Biochemist: The target is a mismatch-specific DNA-glycosylase from Micrococcales: MLPDLLAPGLRAVFCGTAPGLASAARGHYYAGPGNRFWPFLHEAGIVPEPLGPEDDSRVLAHGIGLTDLVKTLAQSHDRGLPYDVPALAAKVAAHRPAWIAFTSKEAGMQAARWLGRPRPGLGEQGWTFEGARVFVLPSPSGRNQGRAAYDGRATRLAWWSELGRLLG

The starting minibinder is: MTFEELVREMEKLIREMPGTLVARIAREDLDEVMELYAGTSDPARKEKLREDLALQLEVVQAVKRAM

Predicted structure:
């Protein structure tokens, strides 16, 4: 499984639901075939140089952290999937990032549900998560390439670029 | 194992673990790699995708053993 990449005072922490299988096998975040996380970070201006999965620990030098709601795949629950939003809340409270960016609507929905809020759309939210501002991104997965699923924007990169502008 | 044999083995494992997180992730990742495989005629890319699926299968097998 993938260790959290966290430090105090980050510009943003990116949080997905769980690691993909190729990422788990390789030991690097967002290492699956067709995943656009790393290209999007650079294209959106969030990091100043192109990075790949093998560079994932280097995001900390750019004020960026990485985590997931699920840290182990060996879990099984009769009541559904084991998204650990309370653990995320503790991490955000301890590290105090300026932003938390959920890398899918599903990840954002889990946080919203935990706070008793309705399912979020993409973009900046009107609520905070343990003091951090919240942005919900369209998934960088290779399967998420349809234009109709982007809440009125033509591309996924448009949303990633908006976050990049907000982070400064 | 061929790409098609790997797909068959992964689908078998997914069926054996209904309602689990690993099966859900495996279904999504398998659909993605199958789409990429079908979308290219480049033998080197097909081989890379076969290798990626073989790694995914190893992860699912390891998770099943740990459960």

Structural biologist: Every structure and binding outcome here is predicted, and nothing is measured.

Biochemist: The first step changes the binder's isoleucine 25 to alanine. Will it bind worse?

Structural biologist: Yes, far worse by prediction. Ile25, in helix 2, packs against target Leu21, which alanine hardly reaches, so hydrophobic contact is probably what goes missing. Binder Arg24 also loses its hydrogen bond to target Tyr83. The starting design remains the parent.

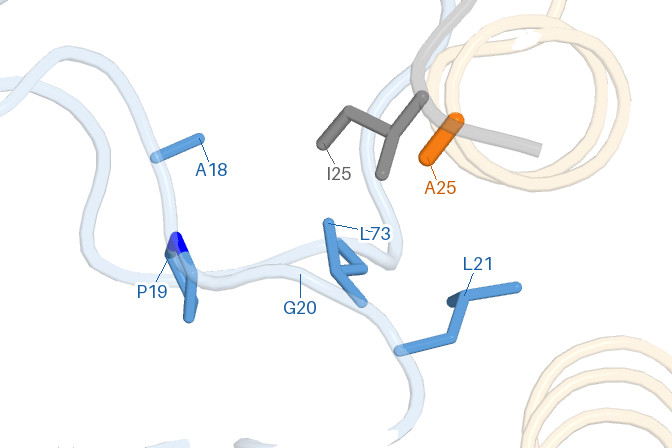
Isoleucine 25 to alanine, with the old side chain gray, the new one orange, and target residues including Leu21 and Leu73 blue. Here and below, any dashes link polar atoms that lie close in one sampled model; the text follows the consensus of the predictions, so the two can differ.

Biochemist: Is glutamate 32 to aspartate worth synthesizing for tighter binding?

Structural biologist: Probably not; predicted binding looks unchanged, so the parent stays. The shorter acid in helix 2 trades a hydrogen bond to target Gly142's backbone for bonds to Ser141 and Arg143, including a salt bridge. The exchange seems to be even.

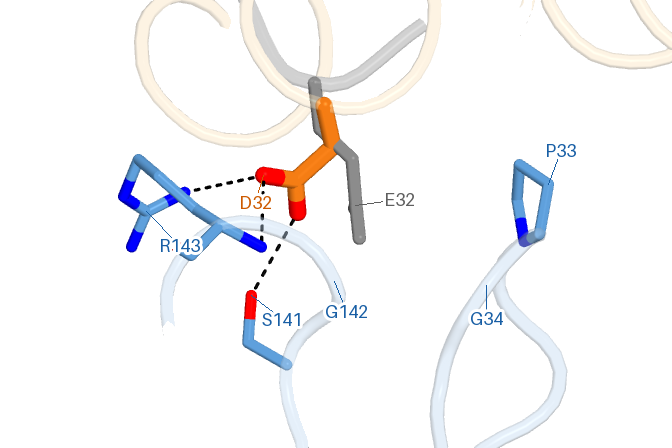
Glutamate 32 to aspartate, beside target Ser141, Gly142 and Arg143.

Biochemist: Imagine valine 60 to glutamate. How does affinity compare?

Structural biologist: Predicted affinity is far lower, and we drop it. Val60, in helix 3, rests on target Leu21. The variant has no reliable placement, plausibly because burying a charge against leucine is costly.

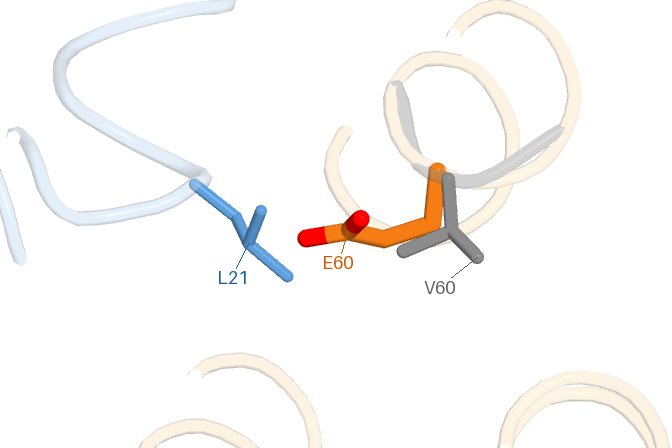
Valine 60 to glutamate, overlaid on the parent's pose beside target Leu21.

Biochemist: A colleague thinks the binder's leucine 21 to phenylalanine weakens binding. Does it?

Structural biologist: No, predicted binding is comparable, and leucine stays. This helix 2 residue lies against target Val70, Leu73 and Pro82. The ring also reaches Ala18 and Tyr83, so the patch apparently accepts extra bulk without rewarding it.

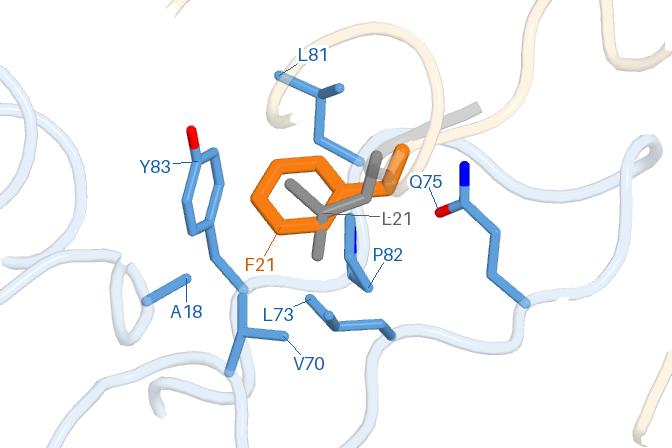
Leucine 21 to phenylalanine, among target Ala18, Val70, Leu73, Pro82 and Tyr83.

Biochemist: True or false: leucine 21 to glutamate, glutamate 28 to arginine and glutamate 35 to alanine together loosen binding.

Structural biologist: True, as modelled, so we keep none. Binder Glu21 gains hydrogen bonds to target Gln75 and His77 but leaves Leu73, and binder Arg24 lets go of Tyr83. Both replaced acids only graze target Arg143; Arg28 stays nearby and Ala35 has no lasting contact. Charge on a hydrophobic patch may hurt, though no change is isolated.

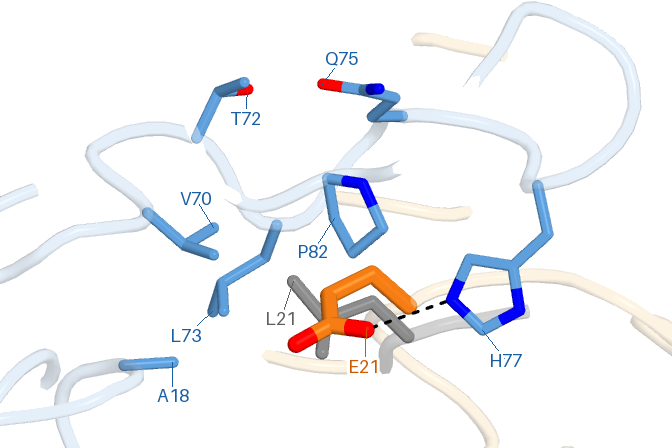
Leucine 21 to glutamate, near target Val70, Gln75, His77 and Pro82.

Biochemist: What happens to affinity with aspartate 31 to serine, valine 59 to lysine and valine 63 to isoleucine?

Structural biologist: Predicted affinity falls sharply, and the parent stands. Asp31 pairs with target Arg143, while the helix 3 valines cover target Ala25, Leu73 and Ala74. The variant's position is uncertain, but removing a salt bridge or putting lysine on a nonpolar surface could each contribute.

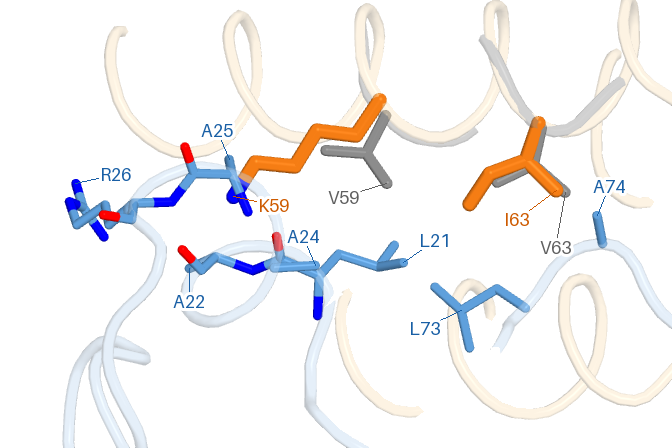
Valine 59 to lysine and valine 63 to isoleucine, overlaid on the parent's pose near target Ala25, Leu73 and Ala74.

Biochemist: Will arginine 24 to valine, valine 59 to leucine and alanine 66 to valine bind worse?

Structural biologist: Yes, much worse in the prediction; all are discarded. Val24 touches target His77 instead of bonding to Tyr83, Leu59 spreads onto target Leu21 and Ala24, and Val66 loses a faint contact with Ala74. Despite new backbone bonds, binder Leu21 leaves target Val70 and binder Val60 leaves target Leu21, suggesting a shifted fit.

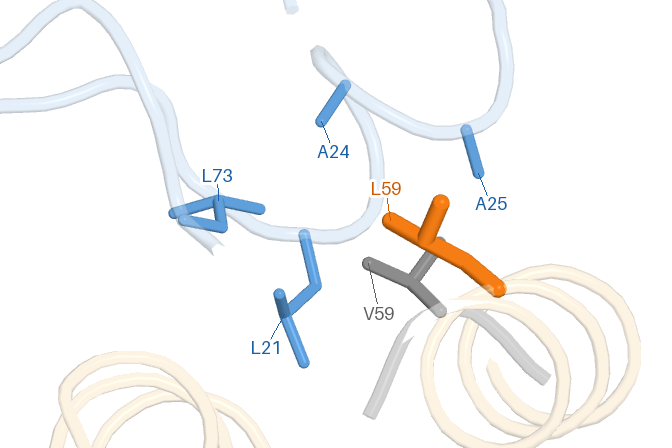
Valine 59 to leucine, beside target Leu21, Ala24 and Ala25.

Biochemist: Are arginine 24 to glutamine, isoleucine 25 to methionine and aspartate 31 to glutamine worth making together?

Structural biologist: No, they are predicted to bind far worse, so we move on. Gln24 gives up target Tyr83, Met25 moves from target Leu21 to Leu73, and neutral Gln31 loses the Arg143 salt bridge. Polar and hydrophobic contacts suffer together, so the blame is unclear.

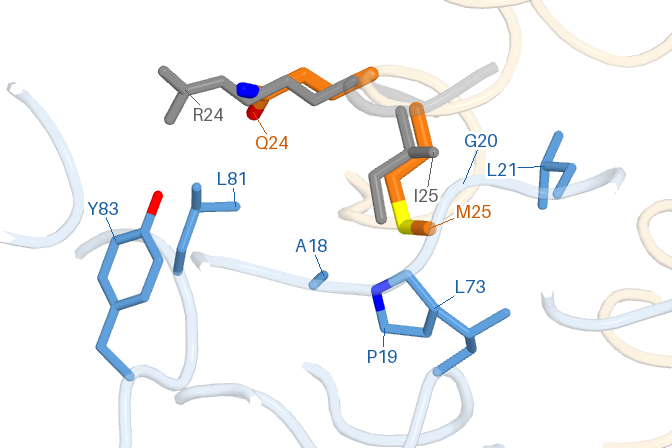
Isoleucine 25 to methionine and arginine 24 to glutamine, near target Leu21, Leu73, Leu81 and Tyr83.

Biochemist: Imagine aspartate 29 to asparagine, leucine 36 to threonine and aspartate 52 to tyrosine. How does that compare?

Structural biologist: Computed affinity is far lower, with no dependable pose, and we keep the parent. There, Asp29 bonds to target Leu21's backbone, Leu36 covers Pro33, and Asp52 pairs with Arg26. Losing two charges and some hydrophobic surface may be too much at once.

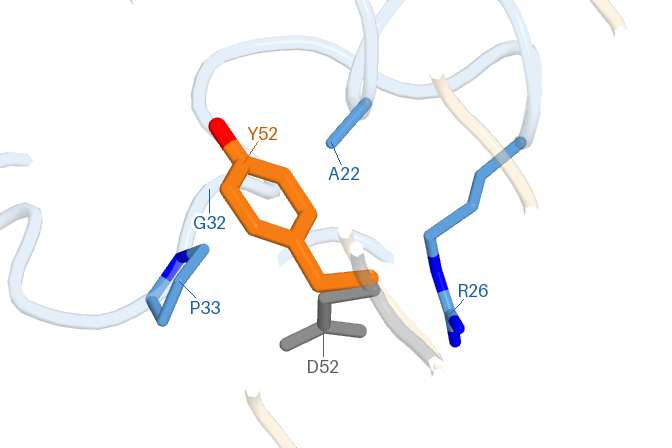
Aspartate 52 to tyrosine, near target Arg26 and Pro33.

Biochemist: My colleague expects weaker binding from leucine 21 to isoleucine, glutamate 28 to glutamine and lysine 48 to tyrosine. Do you agree?

Structural biologist: Yes, the prediction is far weaker, so these go too. Only binder Leu21 has substantial target contacts beforehand. Isoleucine's branch near the backbone might fit the Val70 patch poorly, but with three changes and no trustworthy placement, that is a guess.

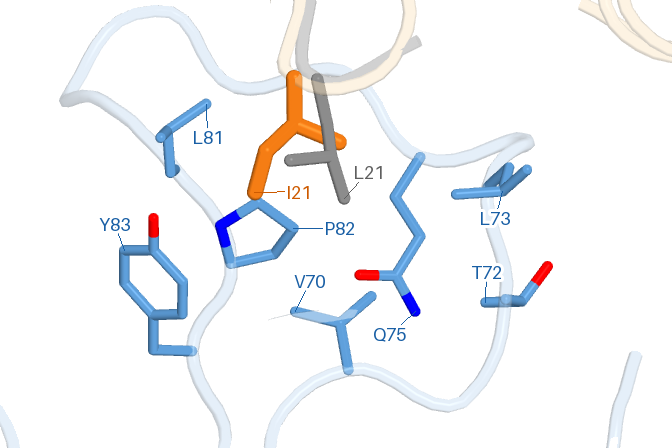
Leucine 21 to isoleucine, overlaid on the parent's pose near target Val70, Leu73 and Pro82.

Biochemist: True or false: glutamine 56 to phenylalanine binds less tightly.

Structural biologist: False; it is predicted to bind more tightly and becomes the parent. In helix 3, Gln56 touches target Leu21, whereas phenylalanine also covers Ala22. Binder Val59 gains target Ala24, though Leu49 loses Pro33. A nonpolar side chain seems to suit this nonpolar surface.

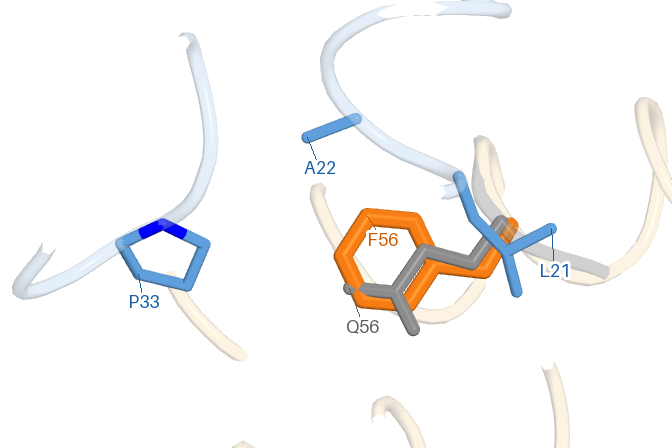
Glutamine 56 to phenylalanine, beside target Leu21, Ala22 and Pro33.

Biochemist: What does phenylalanine 56 to tyrosine do?

Structural biologist: Predicted affinity drops steeply, so phenylalanine stays. No convincing pose emerges. The only addition is a hydroxyl, which may lack room or a partner near target Leu21 and Ala22.

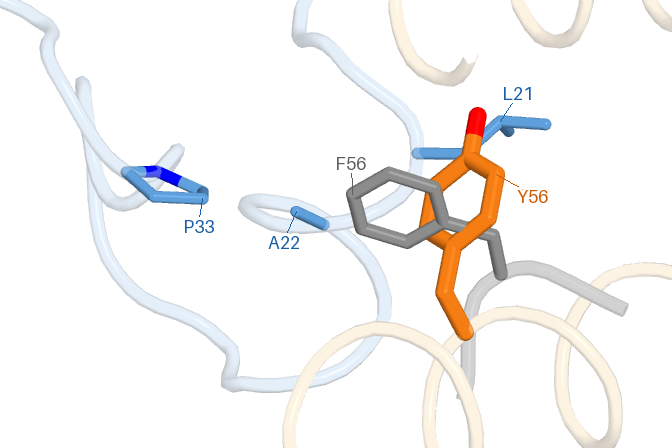
Phenylalanine 56 to tyrosine, beside target Leu21, Ala22 and Pro33.

Biochemist: Will aspartate 29 to glutamate, glutamate 32 to alanine and glutamate 35 to tyrosine bind worse?

Structural biologist: Yes, far worse as computed, and none survives. Glu29 loses the bond to target Leu21's backbone, Ala32 loses the one to Gly142, and Tyr35 gives up a salt bridge this parent makes with Arg143. The packing that remains probably cannot compensate.

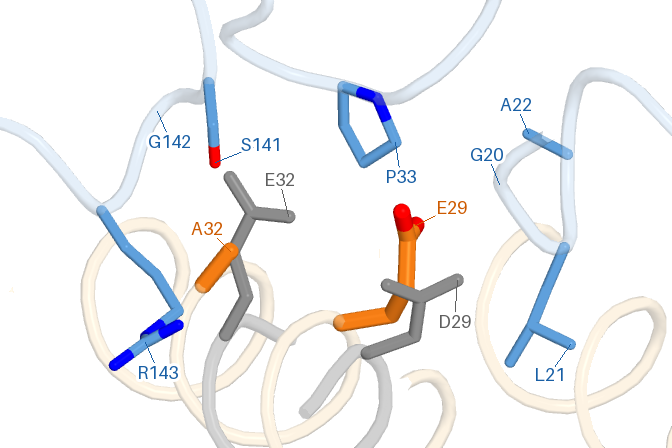
Aspartate 29 to glutamate and glutamate 32 to alanine, near target Leu21, Gly142 and Arg143.

Biochemist: Is lysine 12 to arginine, with lysine 46 to arginine and phenylalanine 56 to methionine, worth synthesizing?

Structural biologist: Likely yes; predicted binding improves, making this the parent. Flexible Met56 keeps target Leu21 and Ala22 and adds Pro33, which binder Leu49 also regains. Positions 12 and 46, in helices 1 and 3, make no stable target contact, but their contribution cannot be excluded.

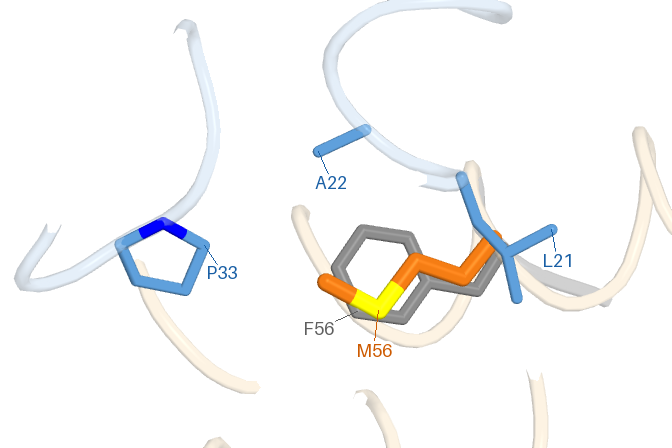
Phenylalanine 56 to methionine, beside target Leu21, Ala22 and Pro33.

Biochemist: Imagine leucine 21 to phenylalanine, arginine 45 to threonine and leucine 55 to lysine. What then?

Structural biologist: Predicted affinity is lower, so the parent holds. Phe21 again contacts more of the patch around target Val70, but binder Met56 loses Pro33. Position 45 stays out of contact and 55 only brushes the target. Phe21 alone is neutral on the starting design, and these contacts do not clearly explain the decline.

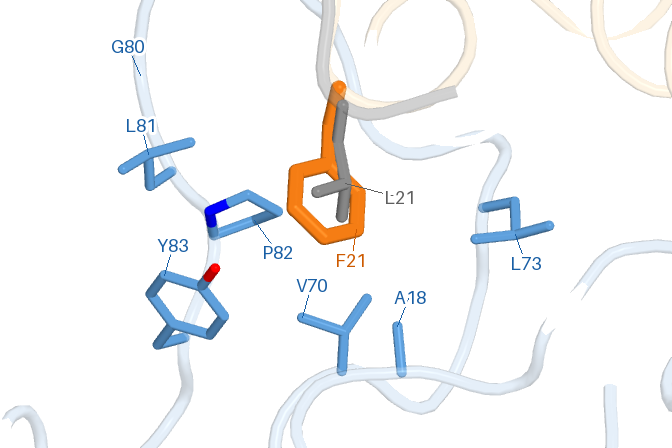
Leucine 21 to phenylalanine, among target Val70, Leu73, Leu81, Pro82 and Tyr83.

Biochemist: My colleague suspects arginine 24 to lysine, leucine 55 to aspartate and methionine 56 to glutamine bind more poorly. Is that so?

Structural biologist: Yes, by prediction, and we leave them behind. Lys24 loses target Tyr83, Gln56 retains only target Leu21, and Asp55 just grazes Ala25. Binder Asp52 also loses its salt bridge with Arg26. This fits a nonpolar preference at 56, without isolating it.

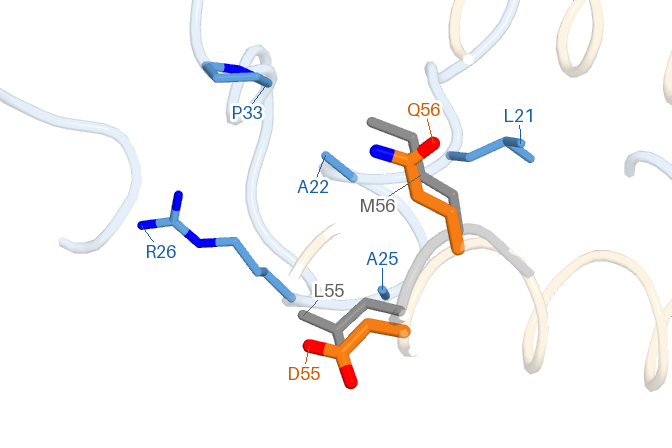
Methionine 56 to glutamine and leucine 55 to aspartate, near target Leu21, Ala22, Arg26 and Pro33.

Biochemist: True or false: glycine 19 to asparagine, arginine 24 to lysine and aspartate 31 to methionine loosen binding.

Structural biologist: False; modelled binding is roughly equal, and the parent stays. Asn19, in a loop, gains a backbone bond with target His77. Lys24 swaps Tyr83 for Leu81 and a Glu106 salt bridge, while Met31 lies against Arg143, which Asp31 scarcely touches in this parent. Neither the Tyr83 bond nor the acid at 31 seems indispensable.

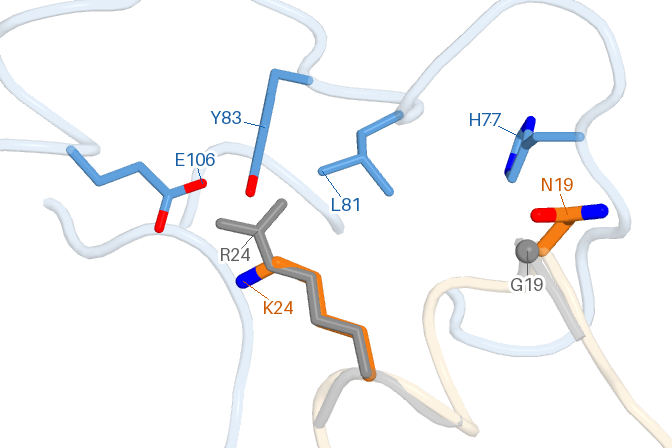
Arginine 24 to lysine and glycine 19 to asparagine, near target His77, Leu81, Tyr83 and Glu106.

Biochemist: Describe the effect of isoleucine 25 to valine, glutamate 32 to proline and leucine 36 to isoleucine.

Structural biologist: Predicted affinity rises, and all three enter the parent. Val25 keeps target Leu21 and adds Gly20 and Leu73. Pro32 sits against Gly142 and Arg143 without the old hydrogen bond, and Ile36 retains Pro33. Binder Glu28 now engages target Ser141 and Arg143, while Glu35 loses its salt bridge. Helix 2 may seat more snugly, though no single change earns the credit.

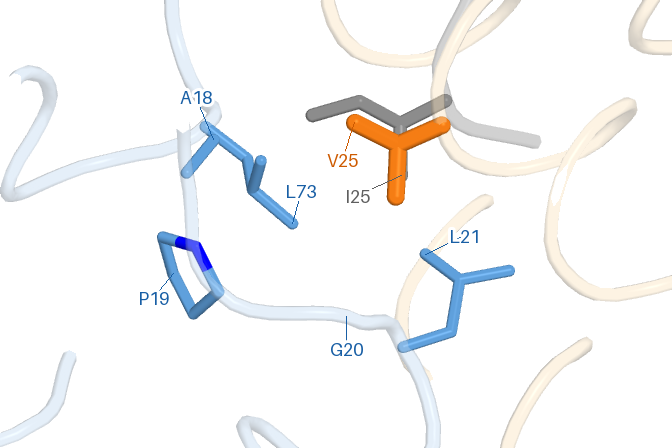
Isoleucine 25 to valine, beside target Gly20, Leu21 and Leu73.

Biochemist: Will leucine 49 to isoleucine bind worse?

Structural biologist: No, about equally in the prediction, so leucine stays. Either side chain packs on target Pro33 from helix 3. Binder Glu28 loses its bonds to Ser141 and Arg143 without evident cost.

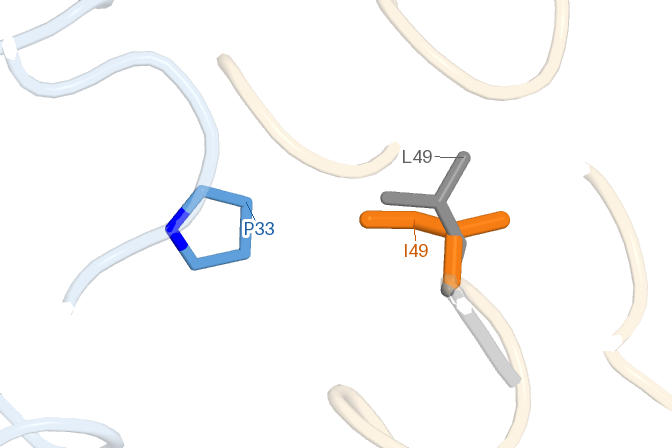
Leucine 49 to isoleucine, beside target Pro33.

Biochemist: Which design is best overall?

Structural biologist: The one carrying Arg12, Val25, Pro32, Ile36, Arg46 and Met56, predicted with a confident interface to bind far better than the start: MTFEELVREMERLIREMPGTLVARVAREDLDPVMEIYAGTSDPARREKLREDLALMLEVVQAVKRAM

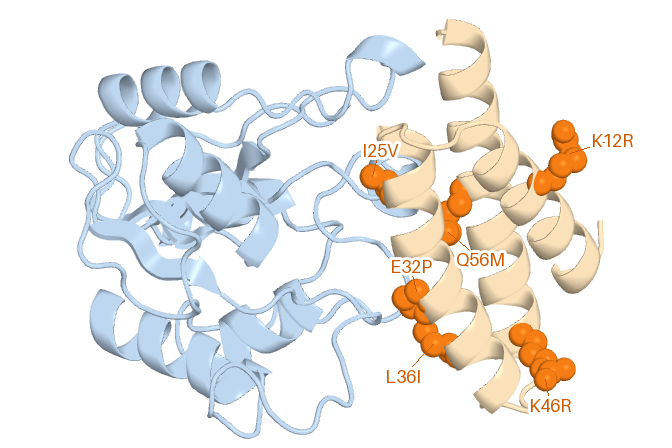
The final complex, with the target pale blue, the binder pale orange, and side chains that differ from the start as orange spheres.

Biochemist: What does this target want from a binder?

Structural biologist: The predictions favor hydrophobic cover around target Leu21, from binder Val25, Val60 and Met56; phenylalanine also serves at 56. Leucine or phenylalanine at binder 21 suits the patch at target Val70, Leu73 and Pro82. Binder valines 59 and 63 cover target Ala25, Leu73 and Ala74, and branched hydrophobic residues at 36 and 49 meet Pro33.

Around that core, the favored design has Asp29 bonding to target Leu21's backbone, Asp52 pairing with Arg26, and a positive residue at 24 reaching Glu106. Binder Pro32 and the acids at 28 and 31 meet target Arg143, although those salt bridges look individually dispensable.

The clearest things to avoid are alanine at 25, glutamate at 60 and tyrosine at 56. Combined changes also argue, less directly, against putting charge on the hydrophobic patches or removing several polar contacts at once.